# Designing a minibinder against ribosomal-protein-alanine acetyltransferase

The target is ribosomal-protein-alanine acetyltransferase from a Rhodospirillaceae bacterium.

Target sequence: MAPSGQPPAAGAPISTGARCPPAKSDTKPAAAEMSLEISPAGTGSCALLARLHGLCFSEAWTQDAFASLLAKPGAFSFLASTEESGQPMPAGFALGRAGGGECEIVTLGVVPARRNVGTATALLGAIVARARSLCIEDLLLEVAADNTAALALYRSAAFIAVGRRKGYYRAAHHPVHEDGAHEDRVDAIIMRRSLLP

Starting binder: MKYFSEDESEKFIEKLSELADKTDDEEAKKILLMIMFAVAALLNGKEKYKDVLLEKLKELKKKFPEIYEQIKSSDDPDVKKALDFLAKQM

Here is the predicted structure of the unmutated complex.
């Protein structure tokens, strides 16, 4: 499904891979976070986006899936890097899709090796800024109900739970029992943030 | 100043990602990832990553010449153009 280039069933799992503190409304990067850079990415970076996604999620999306997503009207993406010992290190990515007064956060990930530097918050801030520049009124996302780190991040960023889809996600560590005894499923939480004053 | 077209960047990054999957050496994987990122950053106008890109490409050539040669031997014209351009600056 999602790895085959089909649009993900909205709100593909979001993982920071590391604990990411919530962004403060007055966020002012410390010296290490002053090396935190967010830049736009396009179709010339799909192979990199796919690789970073595979570092963050057990079910990696392909390069072609990212290409298909970025080809859609209103799609945009960002790359994040941090500086460590004077060397820039790739830290994360995000992809959103704007349309109809709304913007969906399709995926957002922080590589596990880049802990505790506010990368997820900075990526979310870039999405918010892009959405505001497009006069978007609402941000939407879906997140696995058991993804407590992502839920905390989005709640601290003024997202509110507005719905739930039962059994939306397959559990990442589902044991492979060929007899099909059962399938562990996790609900999706639909969250929304208004960008109106 | 653009160093690569979008096609050159994508094909070069794709080749680097392929090579990163083939190697078991964690240092090689890190160097390849940094090169991939520097190419993407240059495509988006981040000029400071030019020196990062050249430094890491030299490091790859020195420490993992067999991987470097696999880039050089690519049949993809976009990979060839990207590497030829960079090699003249090393």
């Amino acid at each position: 499904m999602a790895p085959s280039g089909q649009p993900p069933a909205a709100g593909a799992p979001i993982s920071t891979g590391a604990r990411c503190p919530p962004a403060k409304s007055d966020t002012k990067p410390a010296a290490a976070e002053m090396s935190l850079e967010i830049s736009p990415a396009g179709t010339g970076s799909c192979a990199l986006l796919a690789r970073l996604h595979g570092l963050c999620f057990s079910e990696a999306w392909t390069q072609d899936a990212f290409a298909s997503l970025l080809a859609k009207p209103g799609a945009f993406s960002f790359l994040a890097s941090t500086e460590e010992s004077g060397q820039p290190m790739p830290a994360g990515f995000a992809l959103g899709r704007a349309g109809g007064g709304e913007c969906e956060i399709v995926t957002l990930g922080v590589v596990p090796a880049r802990r505790n530097v506010g990368t997820a918050t900075a990526l979310l801030g870039a999405i918010v800024a892009r959405a505001r520049s497009l006069c978007i009124e609402d941000l939407l996302l879906e997140v696995a109900a058991d993804n407590t780190a992502a839920l905390a991040l989005y709640r601290s960023a003024a997202f509110i739970a507005v719905g739930r889809r039962k059994g939306y996600y397959r559990a990442a560590h589902h044991p492979v029992h060929e007899d099909g005894a059962h399938e562990d499923r996790v609900d999706a939480i639909i969250m929304r943030r208004s960008l109106l004053p | 100043m653009k160093y690569f077209s979008e096609d050159e960047s994508e094909k070069f990054i794709e080749k680097l990602s392929e090579l990163a999957d083939k190697t078991d050496d964690e240092e090689a994987k890190k160097i390849l990832l940094m090169i991939m990122f520097a190419v993407a950053a240059l495509l988006n106008g981040k000029e400071k990553y030019k020196d990062v890109l050249l430094e890491k490409l030299k490091e790859l050539k020195k420490k993992f010449p067999e991987i470097y040669e696999q880039i050089k031997s690519s049949d993809d014209p976009d990979v060839k153009k990207a590497l030829d351009f960079l090699a003249k600056q090393m």

All structures and binding changes here come from computational predictions, and none has been measured.

1. We begin with E6D in the binder's first helix, where E6 hydrogen-bonds to target T43. Against the target, the mutation is predicted to make for an essentially unchanged binder, so we keep the starting design. D6 gives up the bond and rests on target G44, suggesting that the bond is dispensable.

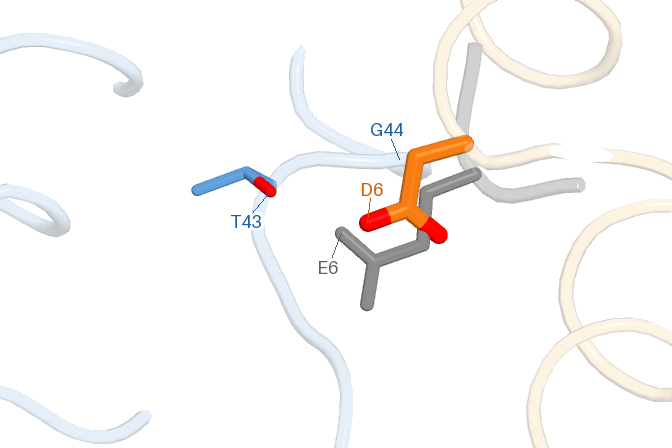
E6D beside target T43 and G44, with the old side chain gray, the new one orange and target residues blue. Dashes in these pictures mark polar contacts in a single prediction; the text follows the consensus of the predictions, so the two can differ.

2. A40D replaces a second-helix alanine that grazes target S45, L48 and L79. The predicted affinity roughly equals that of the starting design, and A40 stays. D40 hydrogen-bonds to target S45, but the first helix loses bonds to target T43 and G44, so gain and loss may cancel.

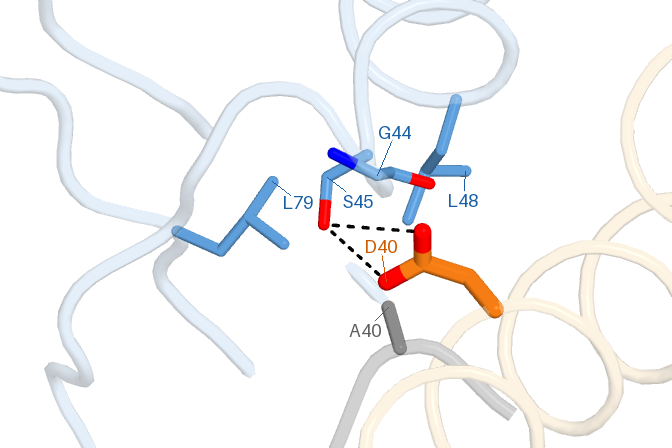
A40D with target G44, S45, L48 and L79.

3. S9A removes a first-helix hydroxyl that bonds to the backbone of target G44. Here the mutation keeps modelled binding steady and is not retained. A9 only brushes that glycine, and binder E10 loses bonds to the backbone of target G44 and C46. The grip on this loop seems to tolerate some loosening.

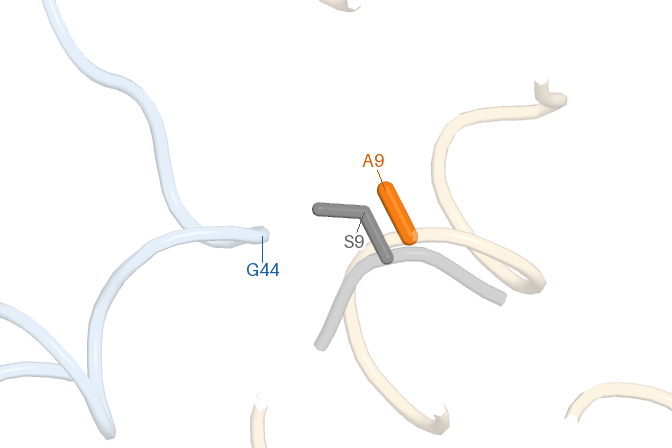
S9A next to target G44.

4. F37H changes a second-helix ring that lies against target L79, S81 and P90. The variant's computed affinity comes out ahead of the starting design's, making it the best design so far. H37 still touches target S81 and P90 but leaves L79. No new contact explains the gain, though a smaller, more polar ring may be a better neighbour for the serine hydroxyl.

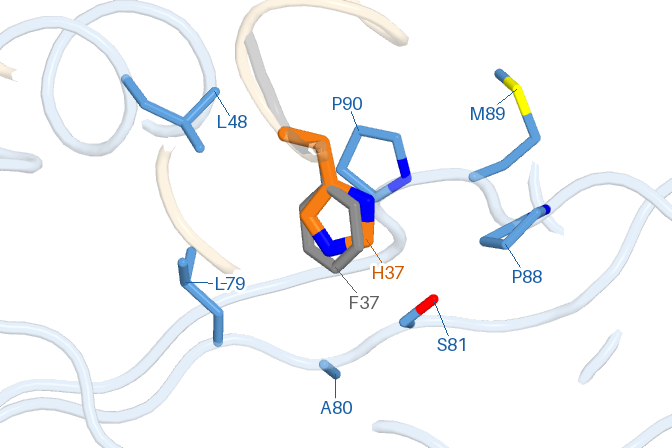
F37H among target L48, L79, S81 and P88 to P90.

5. Next come A40L, K46R and K48M. Binder A40 sits lightly by target S45, L48 and L79, while binder K46, in a loop, and K48, in the third helix, form salt bridges with target E37. By the model's reckoning, this is a far weaker binder than the best design so far, and we drop it. R46 keeps its bridge, M48 loses steady contact, and L40 presses on target G44, S45 and L48 as the first helix sheds bonds to target T43 and G44. Crowding at position 40 or the missing charge could be responsible.

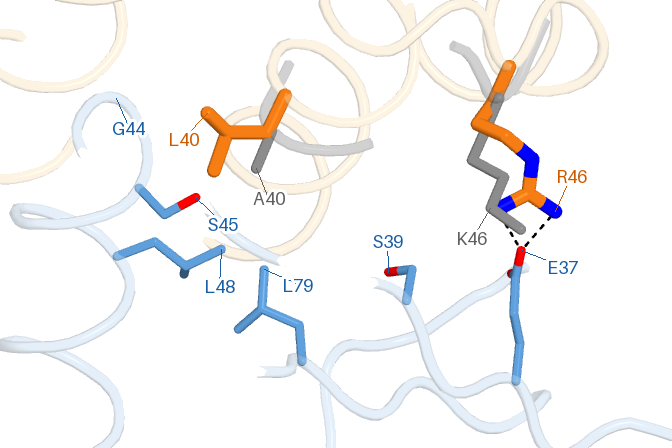
A40L and K46R with target E37, S39, G44, S45, L48 and L79.

6. This trial combines L33F, H37F and E55K. In the second helix, L33 touches target R51 and P90, and H37 touches target S81 and P90; third-helix E55 skims target Q87. The mutations make for a much worse predicted binder and are discarded. F33 reaches target L48, L52 and L55 as well, F37 regains target L79, and K55 remains peripheral. Undoing the histidine probably contributes, but the bulkier F33 and the charge reversal may also matter.

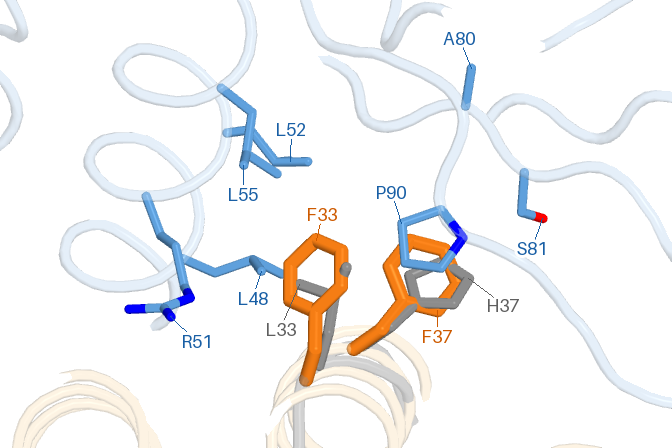
L33F and H37F facing target L48, R51, L52, L55, S81 and P90.

7. E6D, E10D and I13S all shorten first-helix side chains. E6 bonds to target T43, E10 bonds to target Q63 and the backbone of G44, C46 and A47, and I13 lies on target A47 and L48. The predicted affinity exceeds that of the best design so far, so all three are carried forward with H37. The aspartates preserve those bonds, while S13 scarcely reaches target A47. Binder E14 gains a bond to target Q63, and H37 now meets target M89. Shorter side chains may let the helix seat better, though no single mutation can take the credit.

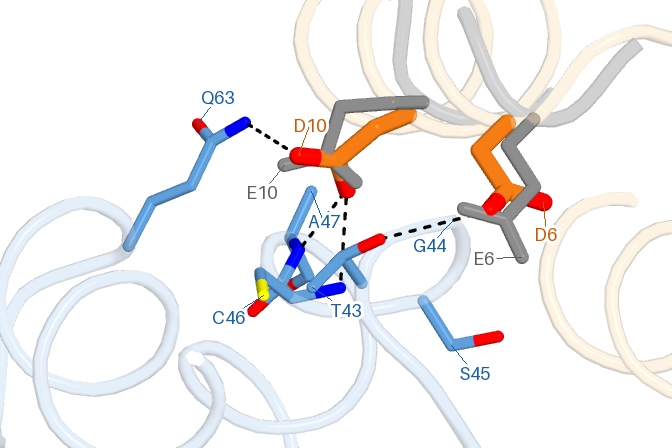
E6D and E10D along target T43 to A47 and Q63.

8. D6E, S13F and D21N alter the same helix. D6 contacts target T43 and G44, S13 grazes target A47, and D21 makes a salt bridge with target R51. Here the mutations lower computed binding sharply, and none is kept. E6 has no steady partner, F13 rests on target A47, and N21 holds target R51 by a hydrogen bond alone. Binder S9 and D10 also lose bonds to the target backbone. The large ring may displace the helix, compounding the loss of the charge pair.

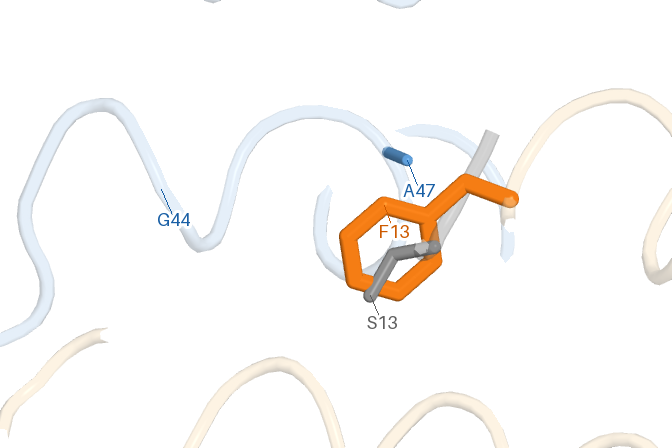
S13F beside target G44 and A47.

9. K56R swaps a third-helix lysine that hydrogen-bonds to target Q87. Set against the best design so far, the predicted affinity comes out about even, so K56 stays. Arginine offers the same charge and makes the same bond, which probably explains the tie.

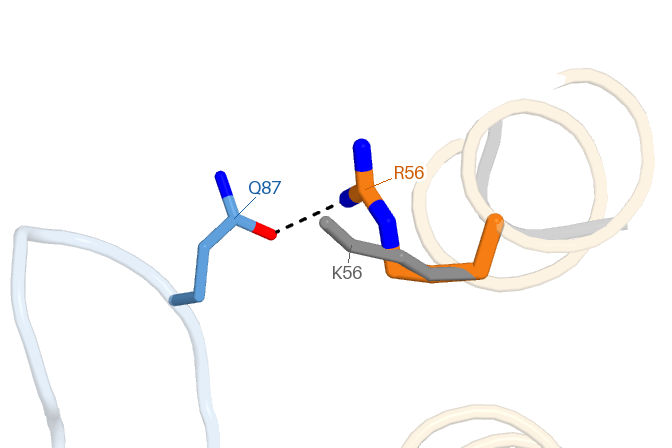
K56R with target Q87.

10. S17N, K48L and Y49L come together. Binder S17 hydrogen-bonds to target R51 from the first helix, while in the third, K48 now only brushes target E37 and Y49 leans on target P88. By the model's reckoning, the variant binds about as well as the best design so far, which stands. N17 bonds to the backbone of target A47 and still touches R51. Binder L48 makes no lasting contact, and L49 stays on target P88, suggesting that this proline needs no aromatic partner.

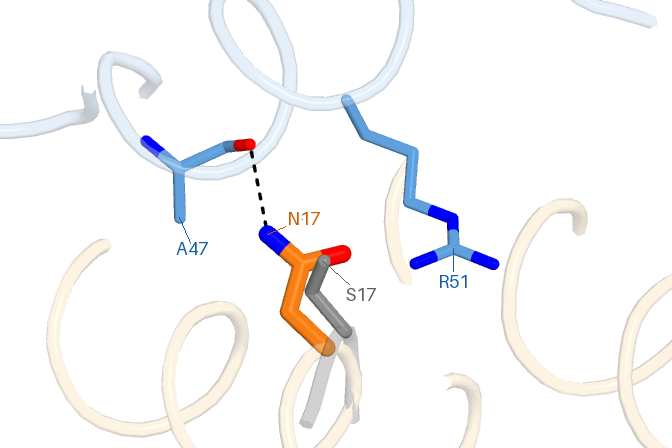
S17N near target A47 and R51.

11. Now we try K22E, L43V and N44E. First-helix K22 has no steady contact; in the second helix, L43 touches target G44 and N44 bonds to the backbone of target P40. The set makes for a largely unchanged binder in the prediction and is left behind. Neither E22 nor V43 engages the target, but E44 lies along target P40 and A41 and bonds to the backbone of G42, perhaps offsetting the lost leucine contact.

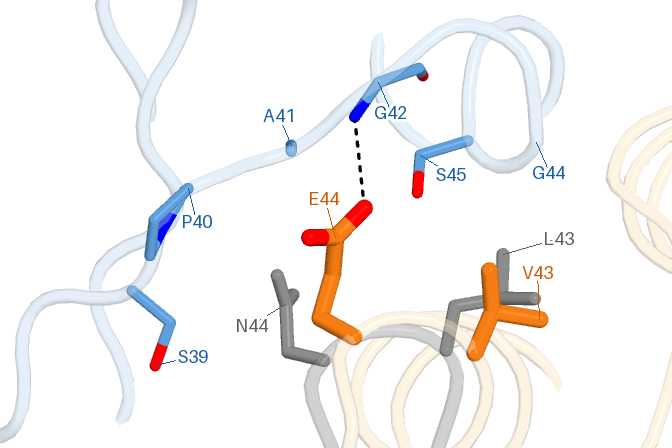
L43V and N44E by target S39 to G42, G44 and S45.

12. The next mutations are E14S, S17Y and E55T. Binder E14 bonds to target Q63, S17 bonds to target R51, and E55 has no stable partner. The modelled affinity about equals that of the best design so far, so nothing changes. S14 keeps the bond, Y17 spreads over target A47, A50 and R51, and T55 stays clear. The added packing may balance the lost bonds to target R51, T43 and G44.

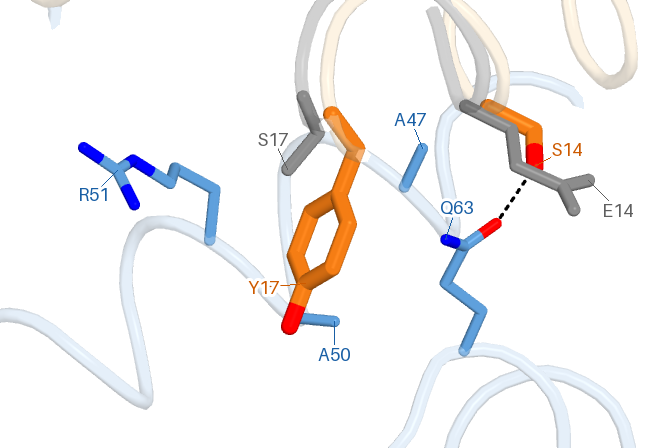
E14S and S17Y with target A47, A50, R51 and Q63.

13. H37F is now joined by A40Q and K56Q. In the best design so far, H37 hydrogen-bonds to target S81 and nestles against P88, M89 and P90. Binder A40 skims target S45, L48 and L79, and K56 bonds to target Q87. Here the mutations lower predicted binding and are rejected. F37 reaches target L48 but cannot bond to S81, Q40 presses on target L48 and L79, and Q56 loses its bond, as does binder E14. The missing hydrogen bonds are a plausible cause, as is the bulk at position 40.

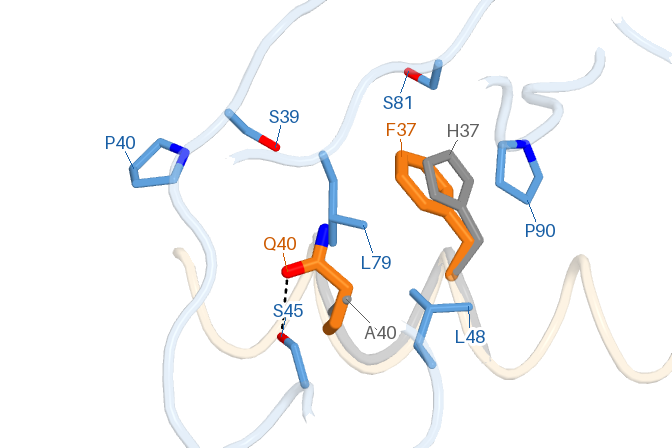
H37F and A40Q among target S45, L48, L79, S81 and P90.

14. A20D, M34D and A40I span the first two helices. A20 grazes target R51, M34 lies on target Q87 and M89, and A40 sits lightly by target S45, L48 and L79. The computed affinity comes out far behind that of the best design so far, which we keep. D20 forms no salt bridge, D34 abandons the methionine's partners, and I40 meets target S45 as binder D6 and S9 lose bonds to the neighbouring loop. A short, charged side chain probably suits target M89 poorly, and isoleucine may crowd the loop.

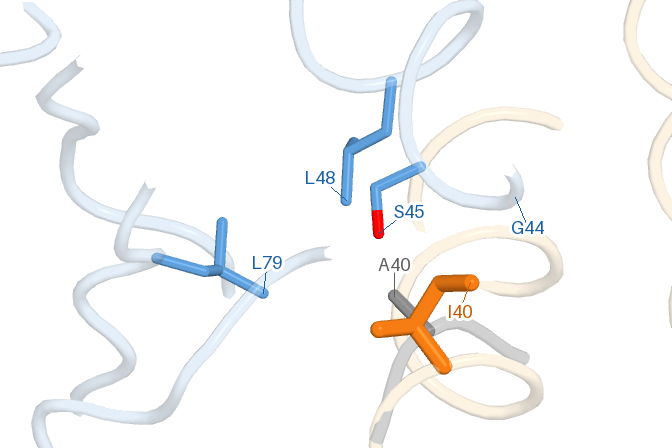
A40I with target G44, S45, L48 and L79.

15. E14Q neutralises the glutamate that bonds to and rests against target Q63. The model reckons this about as good a binder as the best design so far, and E14 stays. Q14 preserves both interactions, so the charge itself appears unnecessary.

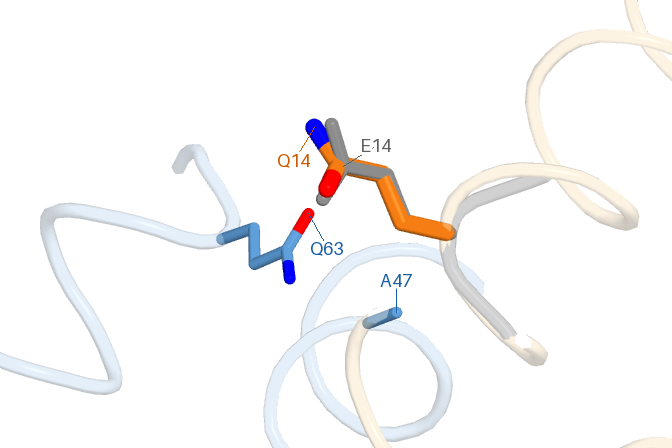
E14Q beside target A47 and Q63.

16. This trial brings together S9A, M34Q and H37F. Binder S9 bonds to the backbone of target G44, M34 touches target Q87 and M89, and H37 bonds to target S81. The mutations make for much the same predicted binder and are not adopted. A9 and F37 lose their hydrogen bonds, while Q34 stays on target M89 and adds a bond to the backbone of P88. That may compensate for losing histidine, although M34Q is never tested alone.

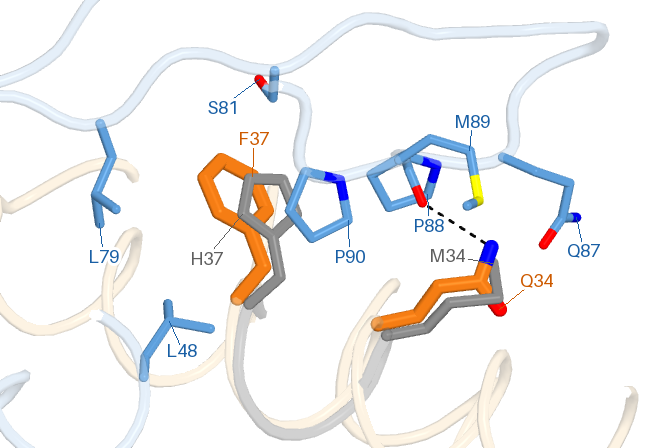
M34Q and H37F with target L48, L79, S81 and Q87 to P90.

The best design overall comes from trial 7 and carries E6D, E10D, I13S and F37H. It is predicted to bind far better than the start, with a confidently modelled interface.

Final binder: MKYFSDDESDKFSEKLSELADKTDDEEAKKILLMIMHAVAALLNGKEKYKDVLLEKLKELKKKFPEIYEQIKSSDDPDVKKALDFLAKQM

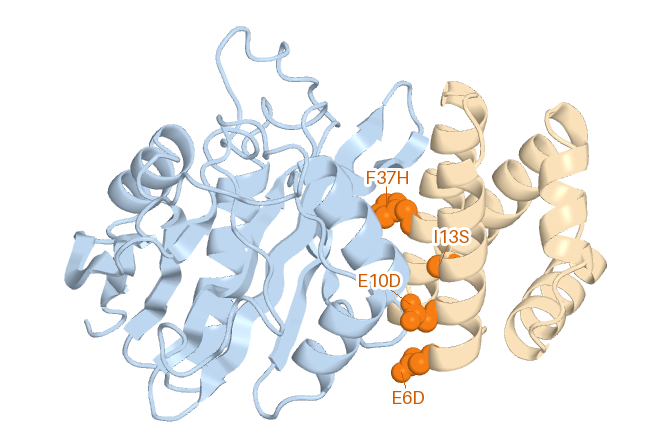
The final complex, with the target pale blue, the binder pale orange and the side chains that differ from the start as orange spheres.

Along the binder's first helix, the predictions favor short polar side chains: D6, D10 and S13, as a set, facing target T43 to A47. Position 14 keeps a hydrogen-bonding partner for target Q63, charged or not, and S17 and D21 hold target R51. In the second helix, histidine at 37 beside target S81 is the one improvement shown in isolation. Around it, binder L33, M34, Y49 and V52 supply largely nonpolar packing against target Q87 to P90, and M36 covers target L48 and R51.

The predictions also favor leaving position 40 small: aspartate is tolerated, whereas leucine, isoleucine and glutamine appear only in variants modelled as weaker. Phenylalanine at 13 or 33, aspartate at 34 and loss of the charge at 21 are likewise best avoided, though each of these warnings rests on mutations made in combination. More contact does not by itself bring better predicted binding on this surface.